# Antibody Fv designs against an archaeal MoaD family protein

The target is a MoaD family protein from Archaea: MIHIQVRVFATLRKYLPAEFTLKIKKGTEIGKLFNLIFNRFPEAKESITSETEKDLYSRYILLKNGRNIVHLEKKKTILEKGDTISIFPPIGGGQLPTVSSF

The starting Fv, with its heavy chain (HC) and light chain (LC) each numbered sequentially: VH: EVQLVQSGAEVKKPGESLRISCKGSGYTFTVYDLEWVRQMPGKGLEWMGDILLFESITNYSPSFQGHVTISADKSISTAYLQWSSLKASDTAMYYCARNSFTKGPSFDYWGQGTLVTVSS VL: DIVMTQTPLSLPVTPGEPASISCKSSQSLEGNPLEQRSRTWYLQKPGQSPQLLIYWVSKRYSGVPDRFSGSGSGTDFTLKISRVEAEDVGVYYCQNVFNDQYTFGQGTKLEIK

Modelled complex:
């Protein structure tokens, strides 16, 4: 098992806490992440999935440690111990928040 | 109101089996991980292991691997810690605690403890 | 394996005076944001279960008085009590996550002189 940190932004904060931690199996692909989130926050599942009929990973922007997964292995990108995953809804592309050092 | 209620104190002899329980209420039991912590008399806290209740996955501290079994019955919101053969060194207070992912990882609610005494 | 070392182990304090408890990890937390963030403090009052006091290094849990504060730097993190009250007696434990396991410090017993 490994721990990762998840940060959600903008309208996702209506349904999910802004920040939370998940304990997951080592070797888990990011393509499983929304299911893992919904296992912990089942009330968010219906609200988020009703906003889109398509694959959530094609609609939302996911960053692994500040890097967009489209520049990695996409849904096959492996989640690693201590990763920070940032999730942004599909809003106008110039509005992503500045990532600060922790 | 979130509560973790543990089974009562136990007095046992070496070699006997034992299962103690931790019942959660006031929250959706399966969406939080449940932790077991040992406190030997006059000593500090030691993490024993946990159960990821949604996935039914158990994890153990290396010090406790093979010495205890963690399990749960989701239908009654109850987790268990059990020994097949108790030793005198198992004399301790045992706590269950809920792991908060939104403040986490941190143990935000604790059971009242179960005192286990193992003596001949 | 990784050890969390608390100092002091015993802390007699006069009421109204400050107290400080240090917790040090045996390994560096640099480059590990989860371990840096997961620094936690618990209080076990006499005859009671432990209770969450500070999470995420410096965040006070609900109902915790503002005389309690937490901070962290490098391998160290610190709990401070600005003015100790009689109700603060008990054993303080630090905790962190290492190799996805939870590790407690040895405990610091705070007593009134």

All structures and binding effects described here are computed predictions, and none has been measured experimentally.

## The CDR3 loops and the target strands

LC Y102F, in CDR-L3, is predicted to be strongly deleterious. The tyrosine lies against target H3 and hydrogen bonds to it, while the phenylalanine design yields no reliable model of the complex. Only a hydroxyl is removed, which suggests that the polar contact matters, at least in the starting interface.

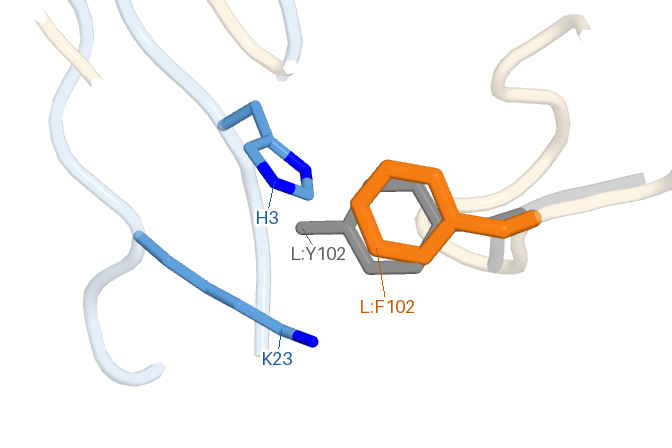
LC Y102F near target H3 and K23, with the old side chain gray, the new one orange and target residues blue. Only one of the repeated predictions is pictured each time, with dashes for its possible hydrogen bonds; the description keeps to bonds found in a majority of the models.

HC P105D, in CDR-H3, is predicted to be beneficial and enters the parent sequence. Proline only rests against target T21, whereas aspartate also hydrogen bonds to it. The backbone of HC G104 loses its own bond to T21, and HC D33 and E35 gain salt bridges to target K23. The benefit may come from the new side-chain bond, the wider adjustment or both.

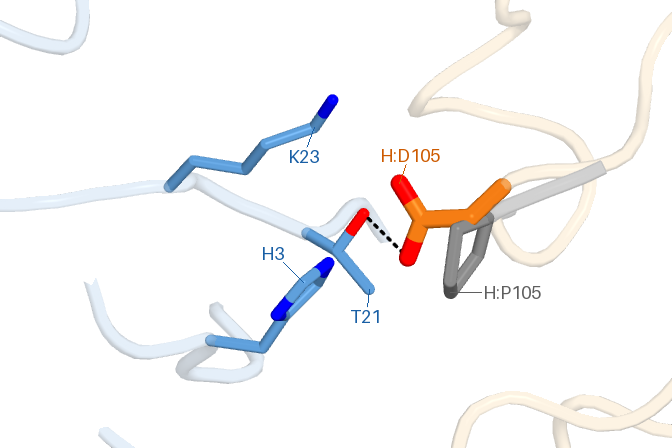
HC P105D with target H3, T21 and K23.

Together, HC V31N, HC T102L and LC S38A are predicted to be strongly deleterious. In the parent sequence, HC V31 meets target R40 through packing and a backbone hydrogen bond, HC T102 touches target P17, and LC S38 has no persistent target contact. The new design cannot be placed reliably, and no single replacement can be blamed.

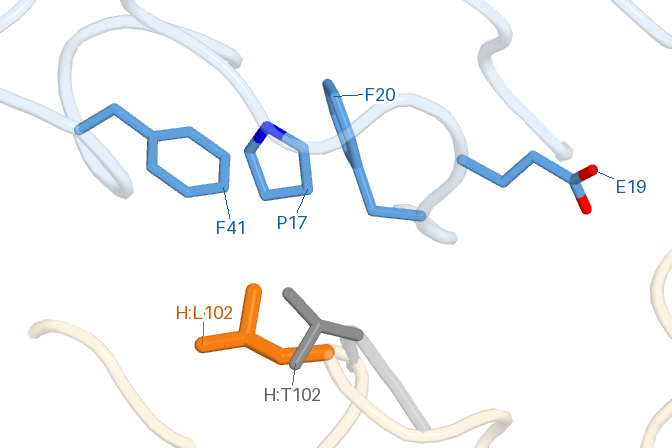
HC T102L, overlaid on the earlier design's pose, with target P17, E19, F20 and F41.

The prediction for LC D100W is strongly deleterious. This CDR-L3 aspartate fits against target I2, H3 and K81, hydrogen bonding to both the backbone and side chain of H3. With tryptophan, no dependable binding arrangement emerges. A bulky ring is probably a poor substitute for a compact carboxylate in this polar site.

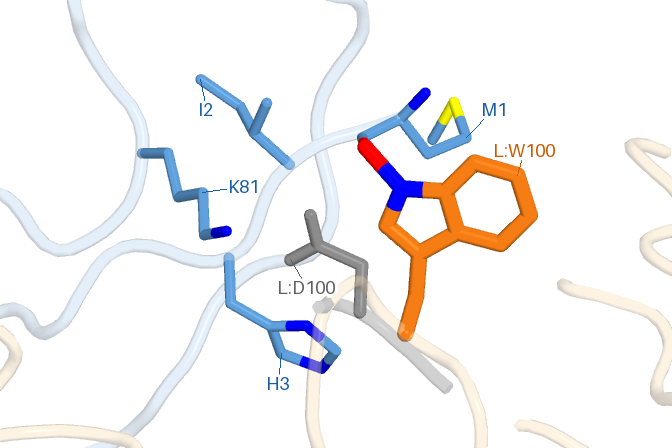
LC D100W with target M1, I2, H3 and K81.

## The LC loops near target R7 and K81

LC P33E, in CDR-L1, is predicted to be beneficial and is carried forward. Proline makes no lasting contact, but glutamate reaches target R7 and forms a salt bridge. That pairing is a plausible source of the gain, though removing proline may also let the loop settle differently.

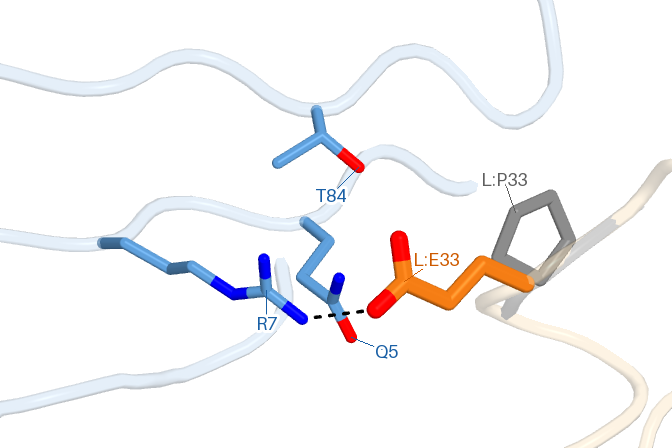
LC P33E with target Q5, R7 and T84.

A design combining LC E30V, N99D and Q101P is predicted to be strongly beneficial and becomes the parent sequence. At LC 99, a hydrogen bond to target K81 becomes a salt bridge with added packing. LC 30 and 101 have no persistent target contact before or after, but may influence loop shape. Elsewhere, LC N32 and L34 settle against target G82, with N32 bonding to its backbone, while HC D33 and E35 lose their bridges to target K23. The credit belongs to the combination, since no replacement is tested alone.

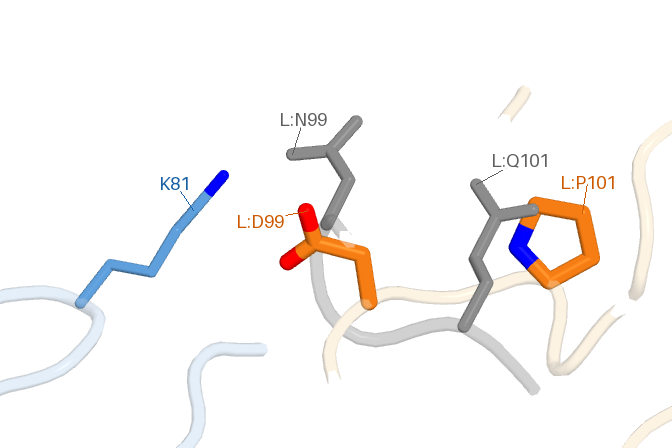
LC N99D and Q101P with target K81.

LC F98R is predicted to be deleterious. The backbone hydrogen bond to target H3 survives, but the phenylalanine's packing against target K81 and G82 is lost. Arginine also puts a positive charge beside K81, so repulsion probably adds to the cost.

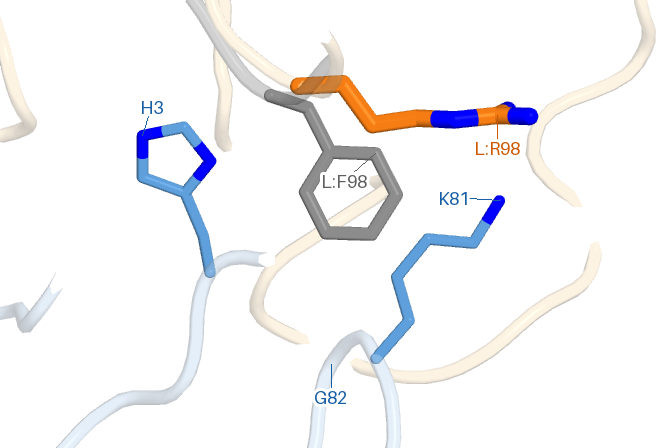
LC F98R with target H3, K81 and G82.

## Around target R40, M1 and K23

HC D33N, in CDR-H1, is predicted to be neutral, and the parent sequence stays as it is. A salt bridge with target R40 becomes a hydrogen bond. An uncharged polar partner seems sufficient, perhaps because HC E55 also pairs with that arginine.

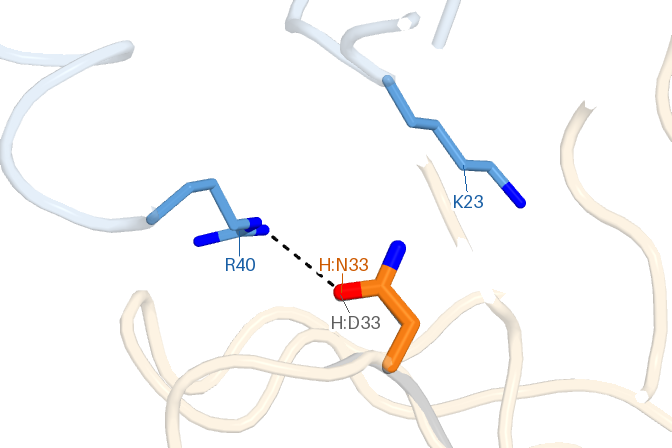
HC D33N with target K23 and R40.

For HC I57L, in CDR-H2, the predicted effect is neutral, and isoleucine is retained. Isoleucine contacts target M1 and K25, while leucine reaches only K25. The M1 contact appears to contribute little here.

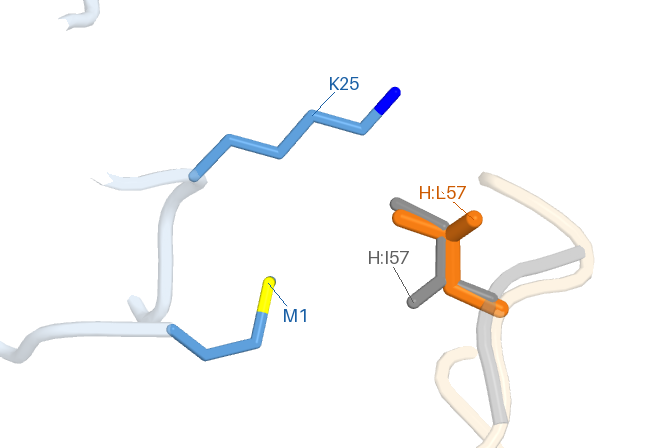
HC I57L with target M1 and K25.

HC F54H, HC F101H and LC N32D are jointly predicted to be neutral and are not kept. Histidine at HC 54 still lies against target N39. At HC 101 it preserves the backbone bonds to target T21 and the packing with R40 and F41, but loses F20. LC 32 gives up its bond to target G82 and only grazes that loop.

HC V31 also loses its backbone bond to target R40. New packing may offset these losses: HC V31 against target P42, HC T102 against target P17 and LC F98 against target H3.

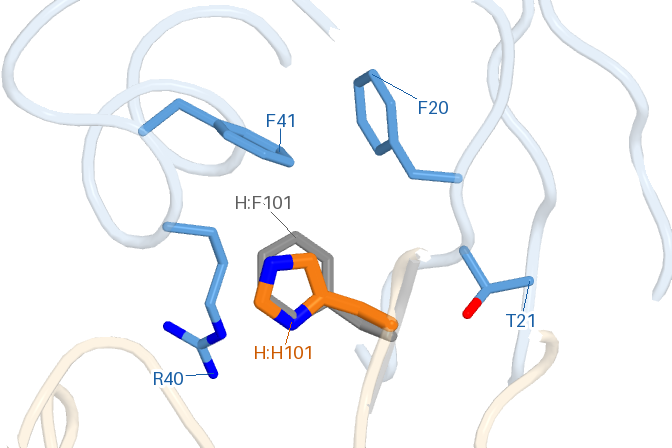
HC F101H with target F20, T21, R40 and F41.

LC D100E is predicted to be neutral, so aspartate stays. In the current parent sequence this residue forms a salt bridge with target K23, which the longer glutamate preserves. LC Y102 loses its hydrogen bond to target H3, while LC F98 gains packing there. Either acid appears to suit the position.

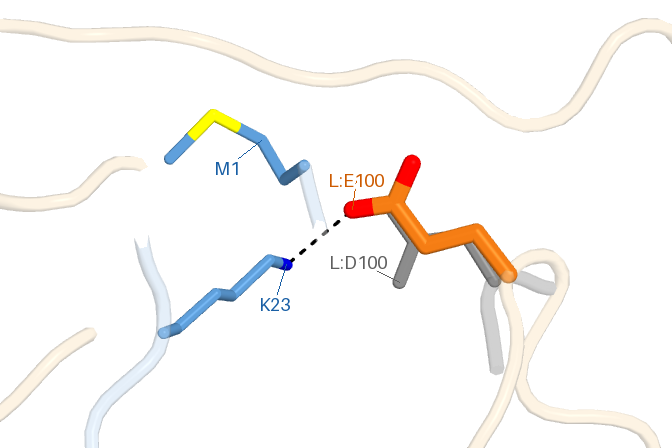
LC D100E with target M1 and K23.

## The LC loops along target H3 to R7

The combination of HC N59Y, LC L34F and LC F98L is predicted to be strongly deleterious. HC 59 goes from brushing target M1 and K23 to packing against M1. LC 34 keeps its contacts with target H3, I4, Q5 and G82 and adds T21. LC 98 retains its backbone bond to target H3 but no longer covers K81 and G82.

Elsewhere, HC E35 regains its bridge to target K23, while HC I57 and LC N32 lose their packing. The loss at LC 98 echoes F98R and may contribute, but the contacts do not clearly explain so large a decline.

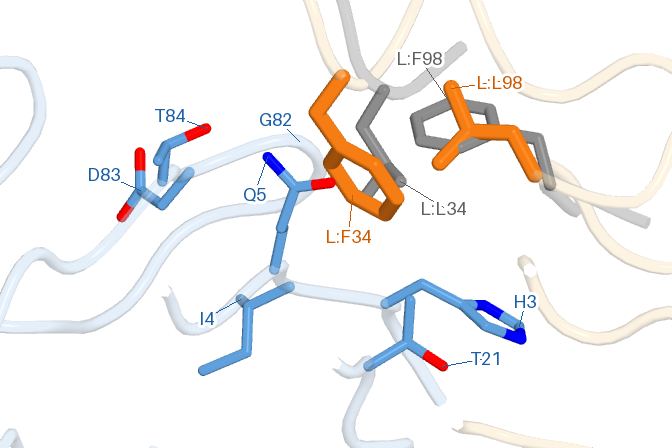
LC L34F and F98L with target H3, I4, Q5, T21 and G82 to T84.

LC E33Y, R37S and D99E together are predicted to be deleterious. LC 33 trades its bridge to target R7 for packing against target N65, G66 and T84. LC 99 keeps its bridge to target K81 but loses the packing. Serine at LC 37 gives up the arginine's hydrogen bond to target Q5 and salt bridge to target E19, although it also removes a positive charge near R7. The lost polar contacts may outweigh the gains, but their separate effects are unknown.

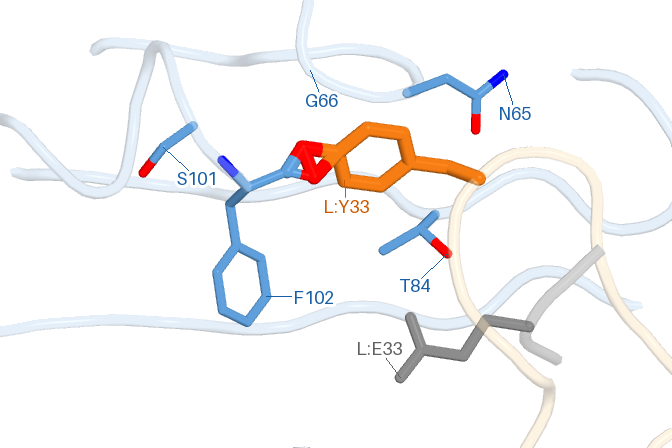
LC E33Y, with the old binder overlaid on the new pose, near target N65, G66, T84, S101 and F102.

On its own, LC L34A is predicted to be deleterious. Leucine spans target H3, I4, Q5 and G82, whereas alanine reaches only Q5 and G82. Target K23 switches partners from LC D100 to HC D33, HC D105 gains a bond to target H3, and HC I57 leaves target K25. The larger hydrophobic side chain probably helps seat CDR-L1 on the strand.

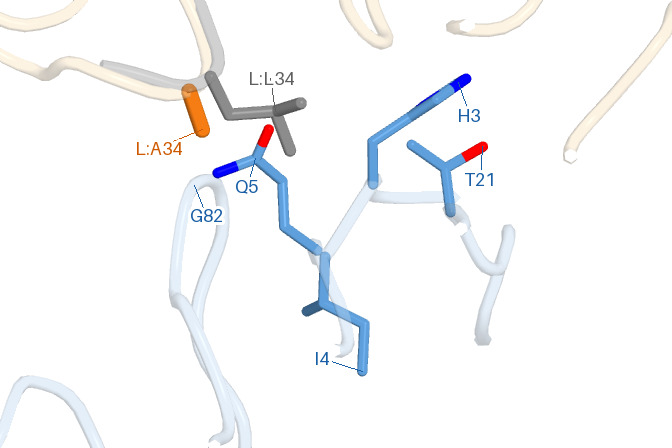
LC L34A with target H3, I4, Q5, T21 and G82.

A design with LC E33V, D99S and Y102L is predicted to be neutral and is not adopted. It loses the salt bridges to target R7 and K81, along with the tyrosine's hydrogen bonds to target H3 and K23. The new side chains only skim the target, while LC L29 gains packing against target K81. The contacts do not explain this tolerance, which cautions against treating any of the lost interactions as indispensable.

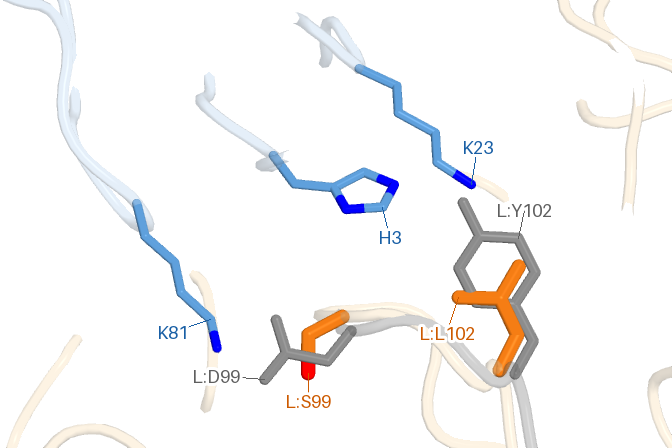
LC Y102L and D99S with target H3, K23 and K81.

## The whole interface

The best design carries HC P105D and LC E30V, P33E, N99D and Q101P, a set predicted to be strongly beneficial relative to the start. Its interface is modelled with confidence.

Its sequence: VH: EVQLVQSGAEVKKPGESLRISCKGSGYTFTVYDLEWVRQMPGKGLEWMGDILLFESITNYSPSFQGHVTISADKSISTAYLQWSSLKASDTAMYYCARNSFTKGDSFDYWGQGTLVTVSS VL: DIVMTQTPLSLPVTPGEPASISCKSSQSLVGNELEQRSRTWYLQKPGQSPQLLIYWVSKRYSGVPDRFSGSGSGTDFTLKISRVEAEDVGVYYCQNVFDDPYTFGQGTKLEIK

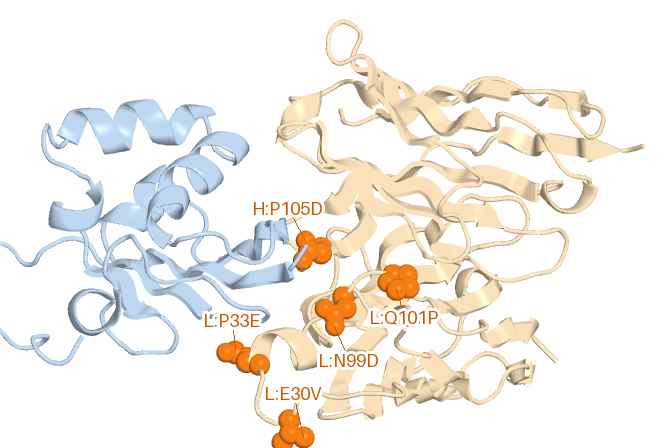
The final complex, with the target pale blue, the binder pale orange and side chains that differ from the start as orange spheres.

The predictions favor acidic and polar side chains facing this largely basic surface. The individually supported gains are aspartate at HC 105, bonding to target T21, and glutamate at LC 33, facing target R7. Aspartate at LC 99, beside target K81, is favored as a package with LC V30 and P101. LC 100 accepts either acid opposite target K23, and HC 33 accepts aspartate or asparagine opposite target R40.

For packing, the models favor leucine at LC 34 across target H3 to Q5 and phenylalanine at LC 98 against target K81 and G82. HC 101 pairs with the backbone of target T21 as either phenylalanine or histidine. Arginine at LC 37 looks worth keeping for target Q5 and E19, though the evidence comes from a combined design, and the value of LC Y102 seems to depend on its surroundings.

The predictions argue against tryptophan at LC 100, a positive charge at LC 98, trimming LC 34 to alanine and, in the starting sequence, phenylalanine at LC 102.